Side-chain substitutions in a minibinder against a HigA2-like helix-turn-helix protein

The target was a HigA2-like helix-turn-helix domain-containing protein from Gammaproteobacteria, possibly represented by a single domain. Its site was largely helical, combining nonpolar side chains with charged ones, and the binder was a 75-residue minibinder.

Target sequence: MTLKMQAFANVWDVLEPDPVIRANLKLRSALMLEITKWFEASGYTQKDAAAVLGTTQSRLNDVLKGKIDRCTIDRLVNMLETAGQHVSFSLAKAA

Starting binder sequence: DELLEKIDELIKEIEEADEDDGFDIIEKIIKLAAKSKEKEKFFKIVFKKLPNAKSSKKRQRNYQMKFRILVSKNQ

Co-folded model of the target and the binder:
Amino acid sequence: MTLKMQAFANVWDVLEPDPVIRANLKLRSALMLEITKWFEASGYTQKDAAAVLGTTQSRLNDVLKGKIDRCTIDRLVNMLETAGQHVSFSLAKAA
Amino acid sequence: DELLEKIDELIKEIEEADEDDGFDIIEKIIKLAAKSKEKEKFFKIVFKKLPNAKSSKKRQRNYQMKFRILVSKNQ
Repeated sequence: MTLKMQAFANVWDVLEPDPVIRANLKLRSALMLEITKWFEASGYTQKDAAAVLGTTQSRLNDVLKGKIDRCTIDRLVNMLETAGQHVSFSLAKAA
Repeated sequence: DELLEKIDELIKEIEEADEDDGFDIIEKIIKLAAKSKEKEKFFKIVFKKLPNAKSSKKRQRNYQMKFRILVSKNQ
């Protein structure tokens, strides 16, 4: 039985009234969650995972601890692509 | 119920904690909720109550991200 993450997708709607900042937080949080899922499934130590992701242990630890204020979309995308995961985006009208 | 009362106590403790201790308390909350047969109900309750822990905007963003990570692990 899978917990539906839709119930929690609205946290940024509650916490961040600025829609531009909110959209950025939604993207960062999704990328951080994917890295965390990859790490948990990998069986790697944090040291080995950081090497595979092309990053430092400190930056990986920030992702795993949930320190979203210390993570940028640029670095998160680079981590996923380095690990062989393809990140793609599509645009939709906000209205 | 007794679990809800404990969750409320822990959320109040987050308000007085530094950020690192706050992360540890959130982990305790999720571990407690995950033991329940109704864990998804309690995850939703925690989601609604966590913003009530007074903290800076920056810290609250970090706490909410930690919550999402922990819930994802408990599927």

All structures, and every gain, loss or unchanged result, were computed rather than measured. Each design was compared with the parent sequence, the best up to that point. Residues belong to the binder unless identified as the target's.

1. Lys58→Leu, Phe67→Gly and Val71→Met altered binder helix 4, where Lys58 formed a salt bridge with target Asp69, Phe67 touched target Phe8, and Val71 touched target Leu3 and Phe8. For this combination, the predicted binding verdict was unfavorable, and the parent sequence was kept. No reliable pose emerged. Lost charge pairing, lost aromatic packing and glycine's tendency to loosen helices could each have contributed.

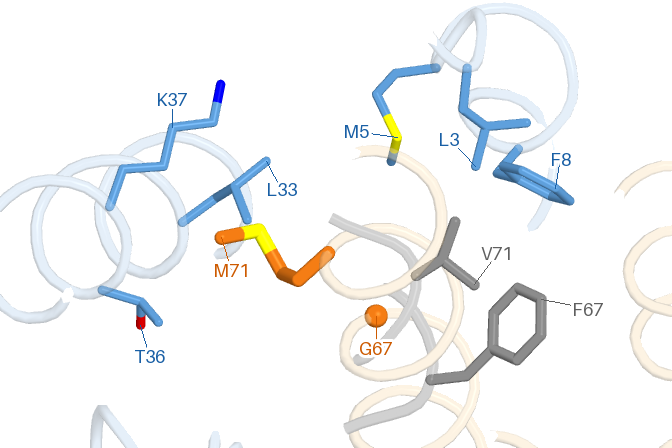
Val71→Met and Phe67→Gly overlaid on the earlier pose, with old side chains gray, new ones orange and target residues, including Leu3 and Phe8, blue. These views use one predicted model apiece and draw its polar contacts as dashes; the text follows the consensus of the predictions, so the two can differ.

2. Arg61→Lys was paired with Met65→Leu. Arg61 lay against target Trp12 and Leu25 and paired with target Glu16, while Met65 nestled among target Ser29, Met32, Gly66 and Ile68. Per the model, these substitutions probably lowered affinity, and neither was retained. The binder could not be placed with confidence, suggesting that conserving charge and hydrophobicity was insufficient.

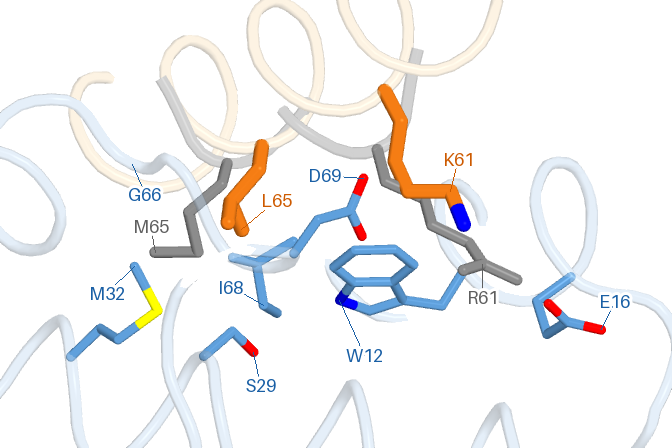
Met65→Leu and Arg61→Lys with target Trp12, Glu16, Ser29 and Met32.

3. Lys58→Arg and Asn62→Met changed two partners of target Asp69. Asn62 hydrogen-bonded to that side chain and to the backbone of target Ile68 and Asp69. Where both substitutions were made, predicted affinity slipped, and the parent sequence stood. The pose was uncertain, plausibly because methionine could not reproduce the amide's hydrogen bonds.

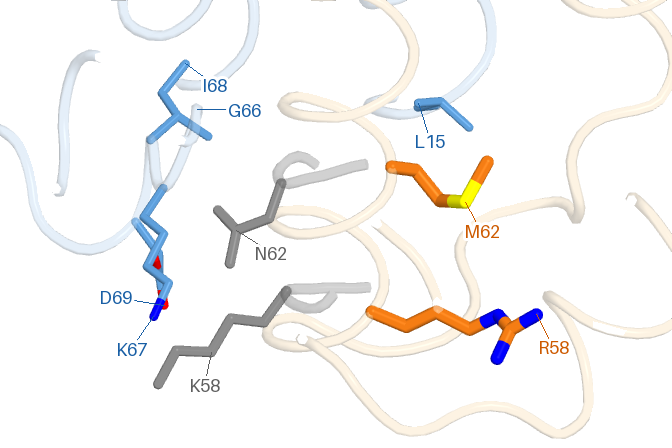
Asn62→Met and Lys58→Arg overlaid on the earlier pose beside target Lys67, Ile68 and Asp69.

4. Met65→Ile and Arg68→Leu replaced, respectively, the side chain beside target Met32 and one hydrogen-bonded to the backbone of target Phe8. For this pair, the computed binding verdict was unfavorable, and both were dropped. No dependable pose was obtained. Branched isoleucine, like leucine, may have fitted poorly where flexible methionine lay, although neither was tested alone.

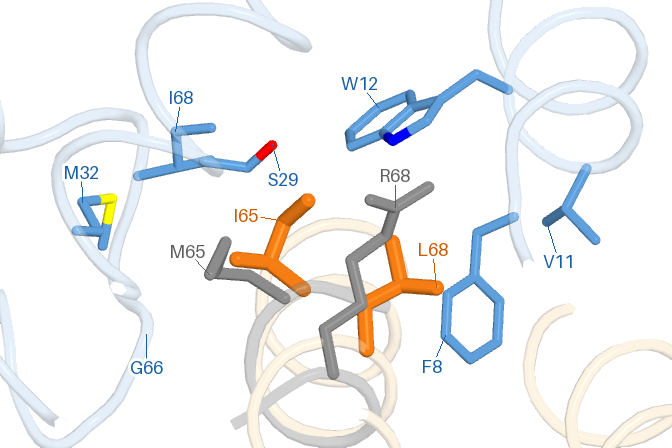
Met65→Ile and Arg68→Leu with target Phe8, Ser29 and Met32.

5. Gln64→Met changed a helix 4 residue resting against target Val11 and Leu15. Per the model, it probably boosted affinity, and this design became the parent sequence. Methionine kept both contacts and presumably suited these nonpolar neighbors better than an amide. Elsewhere, Phe43 reached target Phe8 and Met65 reached target Trp12, while contacts with target Leu3 were lost.

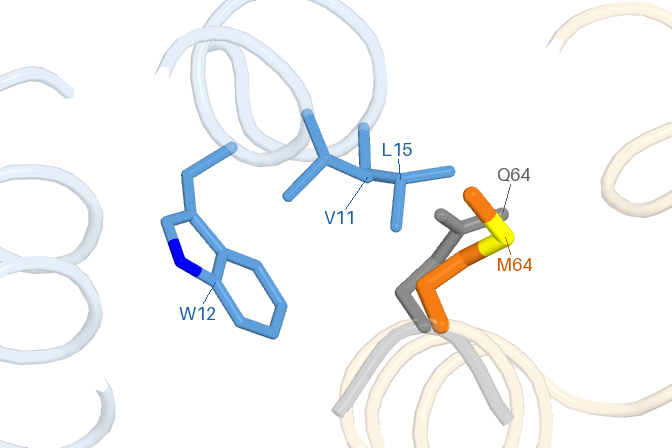
Gln64→Met with target Val11, Trp12 and Leu15.

6. Gln75→Ser shortened the C-terminal residue, which touched and hydrogen-bonded to target Lys4. Where it was made, predicted affinity was preserved, and the parent sequence remained. Serine only grazed that lysine, suggesting that the terminal hydrogen bond was worth little.

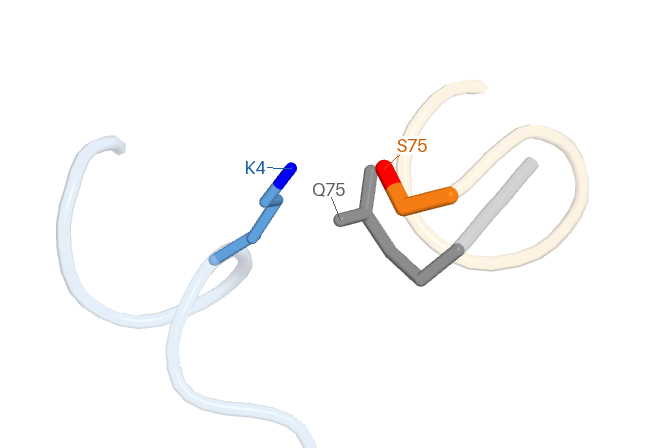
Gln75→Ser with target Lys4.

7. Ser72→Glu lengthened a helix 4 residue in marginal contact with target Met5 and Leu33. Its predicted binding verdict was neutral, and serine was kept. Glutamate leaned on target Leu33, but placing a charge beside a nonpolar group may have offset the added packing.

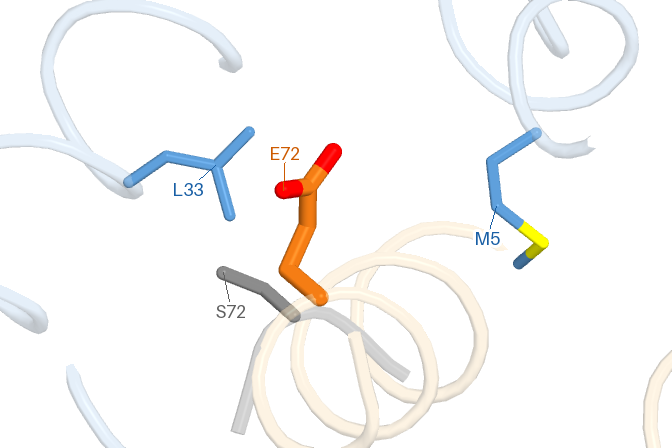
Ser72→Glu with target Met5 and Leu33.

8. Phe23→Trp, Gln60→Ile and Gln75→Tyr were combined. Phe23, in helix 2, lay against target Lys67, Gln60 skimmed target Leu15, and Gln75 engaged target Lys4. Per the model, affinity probably fell sharply, and the design was discarded. Trp23 touched target Lys65 and Lys67, Ile60 remained peripheral, and Tyr75 merely brushed target Met1. Phe43 and Arg68 lost contact with target Phe8 and Val11, respectively, so added bulk may have disturbed the fit.

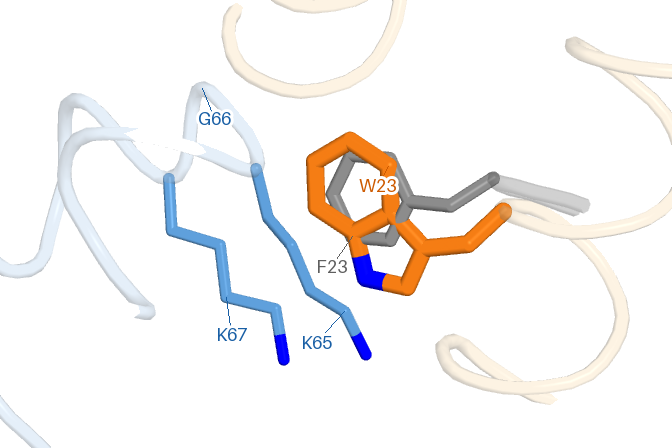
Phe23→Trp with target Lys65, Gly66 and Lys67.

9. Ile69→Trp enlarged a helix 4 residue lightly touching target Leu33, Thr36 and Val63 through Gly66. Where it was made, predicted affinity dropped steeply, so isoleucine stayed. No trustworthy pose resulted, probably because the enclosed space could not accommodate an indole ring.

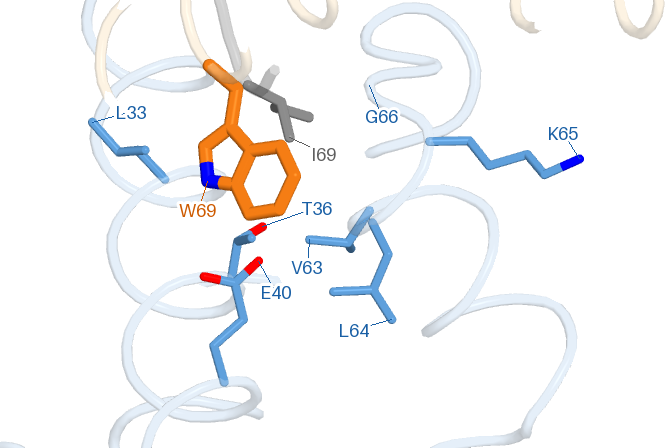
Ile69→Trp with target Leu33, Thr36, Val63 and Leu64.

10. Arg61→Phe, Lys66→Tyr and Arg68→Leu removed three positive charges from helix 4. Arg61 contacted target Trp12, Glu16 and Leu25; Lys66 touched target Lys65; and Arg68 now lay along target Phe8, Ala9 and Val11, hydrogen-bonding to target Ser29. The predicted binding verdict was strongly favorable, and all three entered the parent sequence. Phe61 gave up the salt bridge but added target Leu15, Tyr66 stayed against target Lys65, and Leu68 met target Met5 and Phe8. Glu27 gained a salt bridge to target Lys65, while Lys58 lost its own to target Asp69. Better nonpolar packing and less repulsion near target Lys65 were plausible causes, though no substitution was isolated.

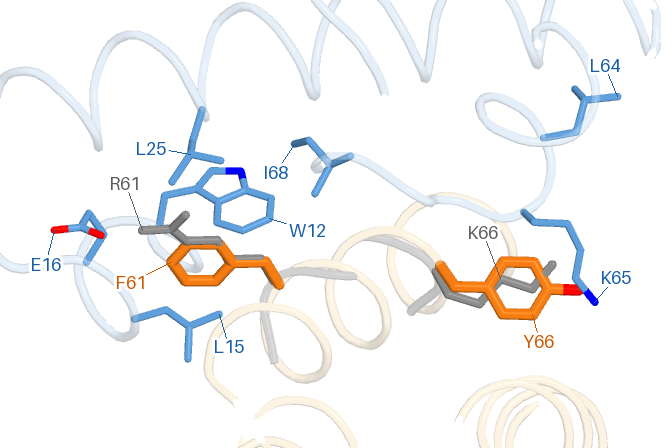
Arg61→Phe and Lys66→Tyr with target Trp12, Leu15, Leu25 and Lys65.

11. Phe23→Asp, Lys58→Tyr and Asn62→Leu replaced residues that between them contacted target Lys65, Lys67, Ile68 and Asp69. Per the model, they probably lowered affinity greatly, and none was kept. The binder's placement was unresolved. As in design 3, losing the Asn62 hydrogen bonds offered one explanation, but Lys58 had changed both times too.

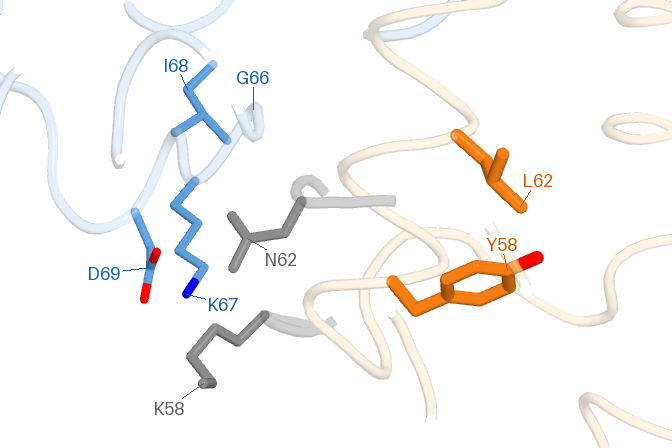
Asn62→Leu and Lys58→Tyr overlaid on the earlier pose beside target Lys67, Ile68 and Asp69.

12. Gln60→Met accompanied Lys73→Asn in helix 4. Gln60 grazed target Leu15, while Lys73 touched target Thr36 and formed a salt bridge with target Glu40. With both made, predicted affinity held, and the parent sequence was retained. Met60 remained marginal, and Asn73 touched target Glu40 without charge pairing. A restored bridge between Lys58 and target Asp69 may have compensated.

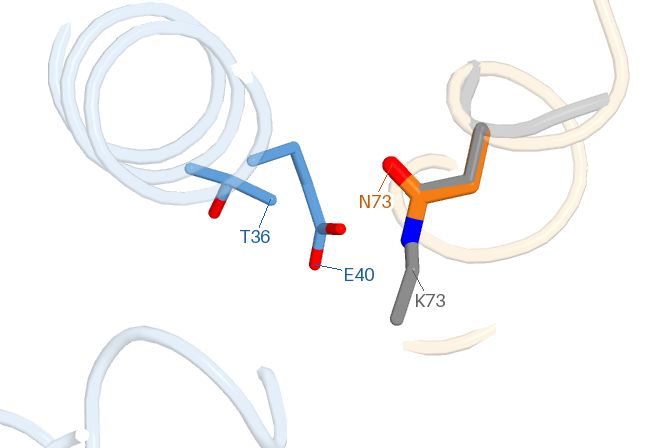
Lys73→Asn with target Thr36 and Glu40.

13. Lys44→Asp, Phe61→Ser and Met65→Gln changed a helix 3 contact with target Phe8 and two broadly packed neighbors of target Trp12. The computed binding verdict was neutral, and none was adopted. Asp44 paired with target Lys4, and Ser61 retained only target Trp12. Gln65 kept most of methionine's contacts and hydrogen-bonded to the side chain and backbone of target Ser29. New polar interactions may have balanced the lost aromatic packing.

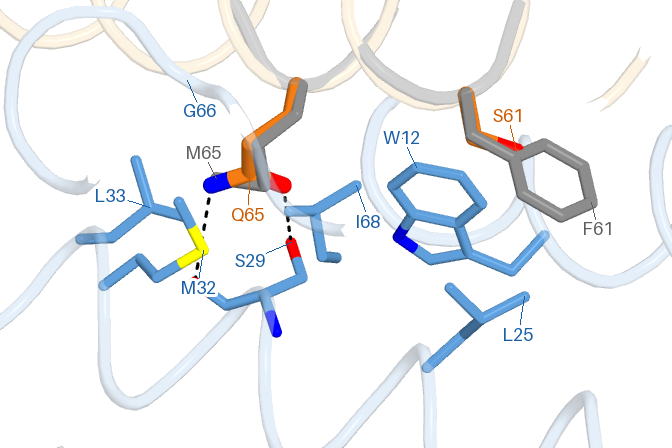
Met65→Gln and Phe61→Ser with target Trp12, Leu25, Ser29 and Met32.

14. Pro51→Lys was combined with Phe61→Tyr. Pro51, in helix 3, touched target Leu15, and Phe61 sat among target Trp12, Leu15, Glu16 and Leu25. Per the model, the pair probably boosted affinity, and both were carried forward. Lys51 extended to target Val14, while Tyr61 kept the ring's contacts and hydrogen-bonded to target Glu16 and the target Leu15 backbone. Asp24 replaced Glu27 as the charged partner of target Lys65. The hydroxyl, the wider packing or removal of a helical proline could each have helped.

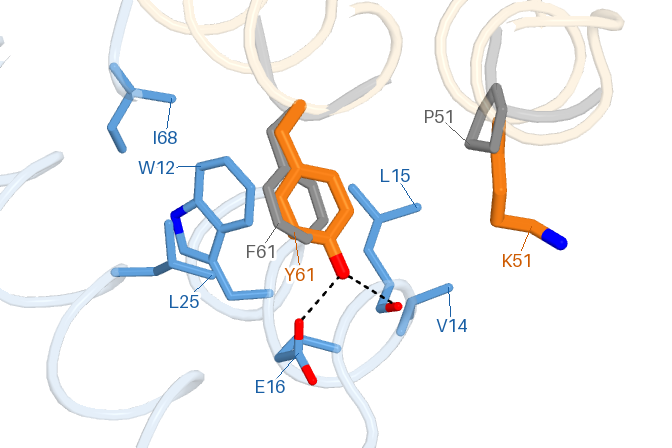
Phe61→Tyr and Pro51→Lys with target Trp12, Val14, Leu15 and Glu16.

15. Phe47→Ile, Lys58→Arg and Lys73→Tyr replaced a helix 3 ring against target Phe8 and Val11 and the lysines paired with target Asp69 and Glu40. Where these were made, predicted affinity fell markedly, and the parent sequence stood. The binder adopted a different pose: Ile47 kept its partners, Arg58 had no stable contact, and Tyr73 met target Lys4, Met5 and Phe8. Losing both salt bridges may have allowed the shift.

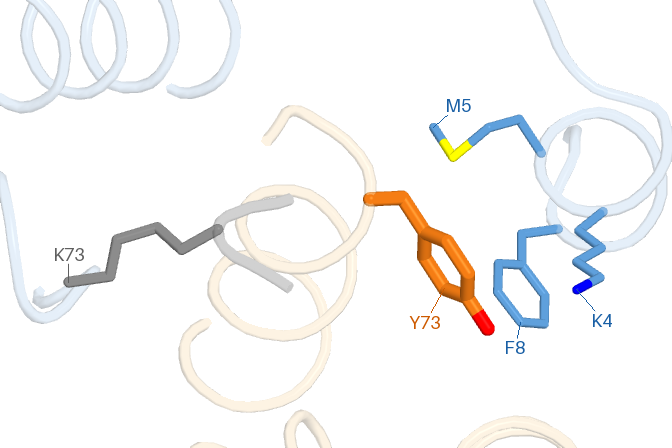
Lys73→Tyr with target Lys4, Met5 and Phe8, the old binder overlaid on the new pose.

16. Asp1→Ser and Phe23→Leu changed the N-terminus, which had no persistent target contact, and the ring beside target Lys67. The predicted binding verdict was favorable, and this design became the parent sequence. Ser1 remained unengaged and Leu23 touched the same lysine, so the contacts did not explain the gain.

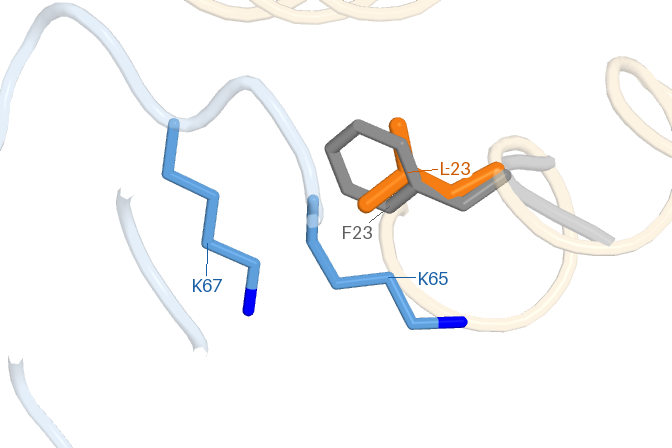
Phe23→Leu with target Lys65 and Lys67.

17. Gln75→Glu added a charge to the terminal residue, by then only brushing target Lys4 and Met5. Per the model, it probably did not alter affinity, and glutamine was kept. Glutamate made the same faint contacts, perhaps because the terminus was too mobile to hold a salt bridge.

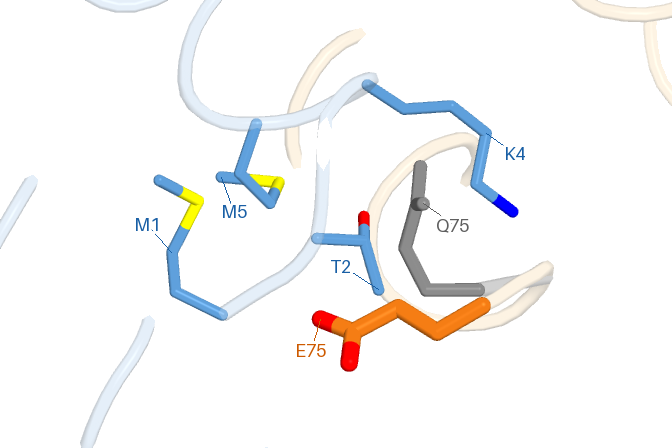
Gln75→Glu with target Lys4 and Met5.

Design 16 was the best overall, with a confidently modelled interface and far better predicted binding than the start. It carried Asp1→Ser, Phe23→Leu, Pro51→Lys, Arg61→Tyr, Gln64→Met, Lys66→Tyr and Arg68→Leu.

Final binder sequence: SELLEKIDELIKEIEEADEDDGLDIIEKIIKLAAKSKEKEKFFKIVFKKLKNAKSSKKRQYNYMMYFLILVSKNQ

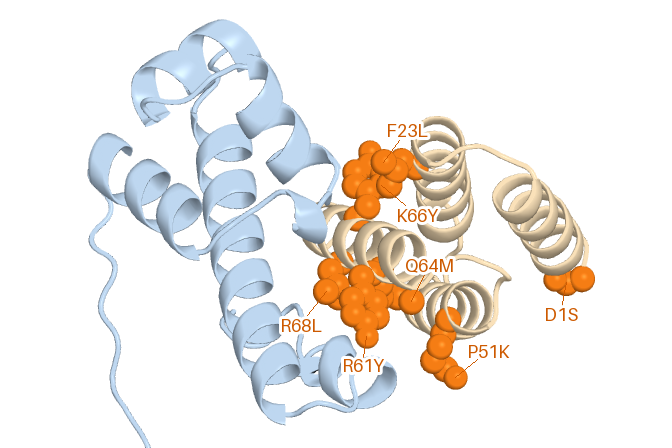
The final complex, with the target pale blue, the binder pale orange and side chains differing from the start as orange spheres.

The predictions favored an interface carried by helix 4, supported by Phe43 and Phe47, with nonpolar side chains covering target Phe8, Val11, Trp12 and Leu15. Methionine at 64 was the only improvement isolated. Within combinations, the predictions favored tyrosine at 61, offering packing and hydrogen bonds, although serine was tolerated there alongside other changes. They likewise favored leucine at 68, tyrosine at 66 beside target Lys65, lysine at 51 and leucine at 23. Position 65 appeared to suit a flexible side chain such as methionine or glutamine, rather than leucine or isoleucine.

The predictions also favored retaining Asn62 and Lys58 opposite target Asp69, since every design replacing either fared worse, though always with accompanying substitutions. They argued directly against tryptophan at 69 and, less directly, against tryptophan or aspartate at 23, glycine at 67, isoleucine at 47 and tyrosine at 73. The substitutions tried at 60, 72 and 75 offered no predicted benefit.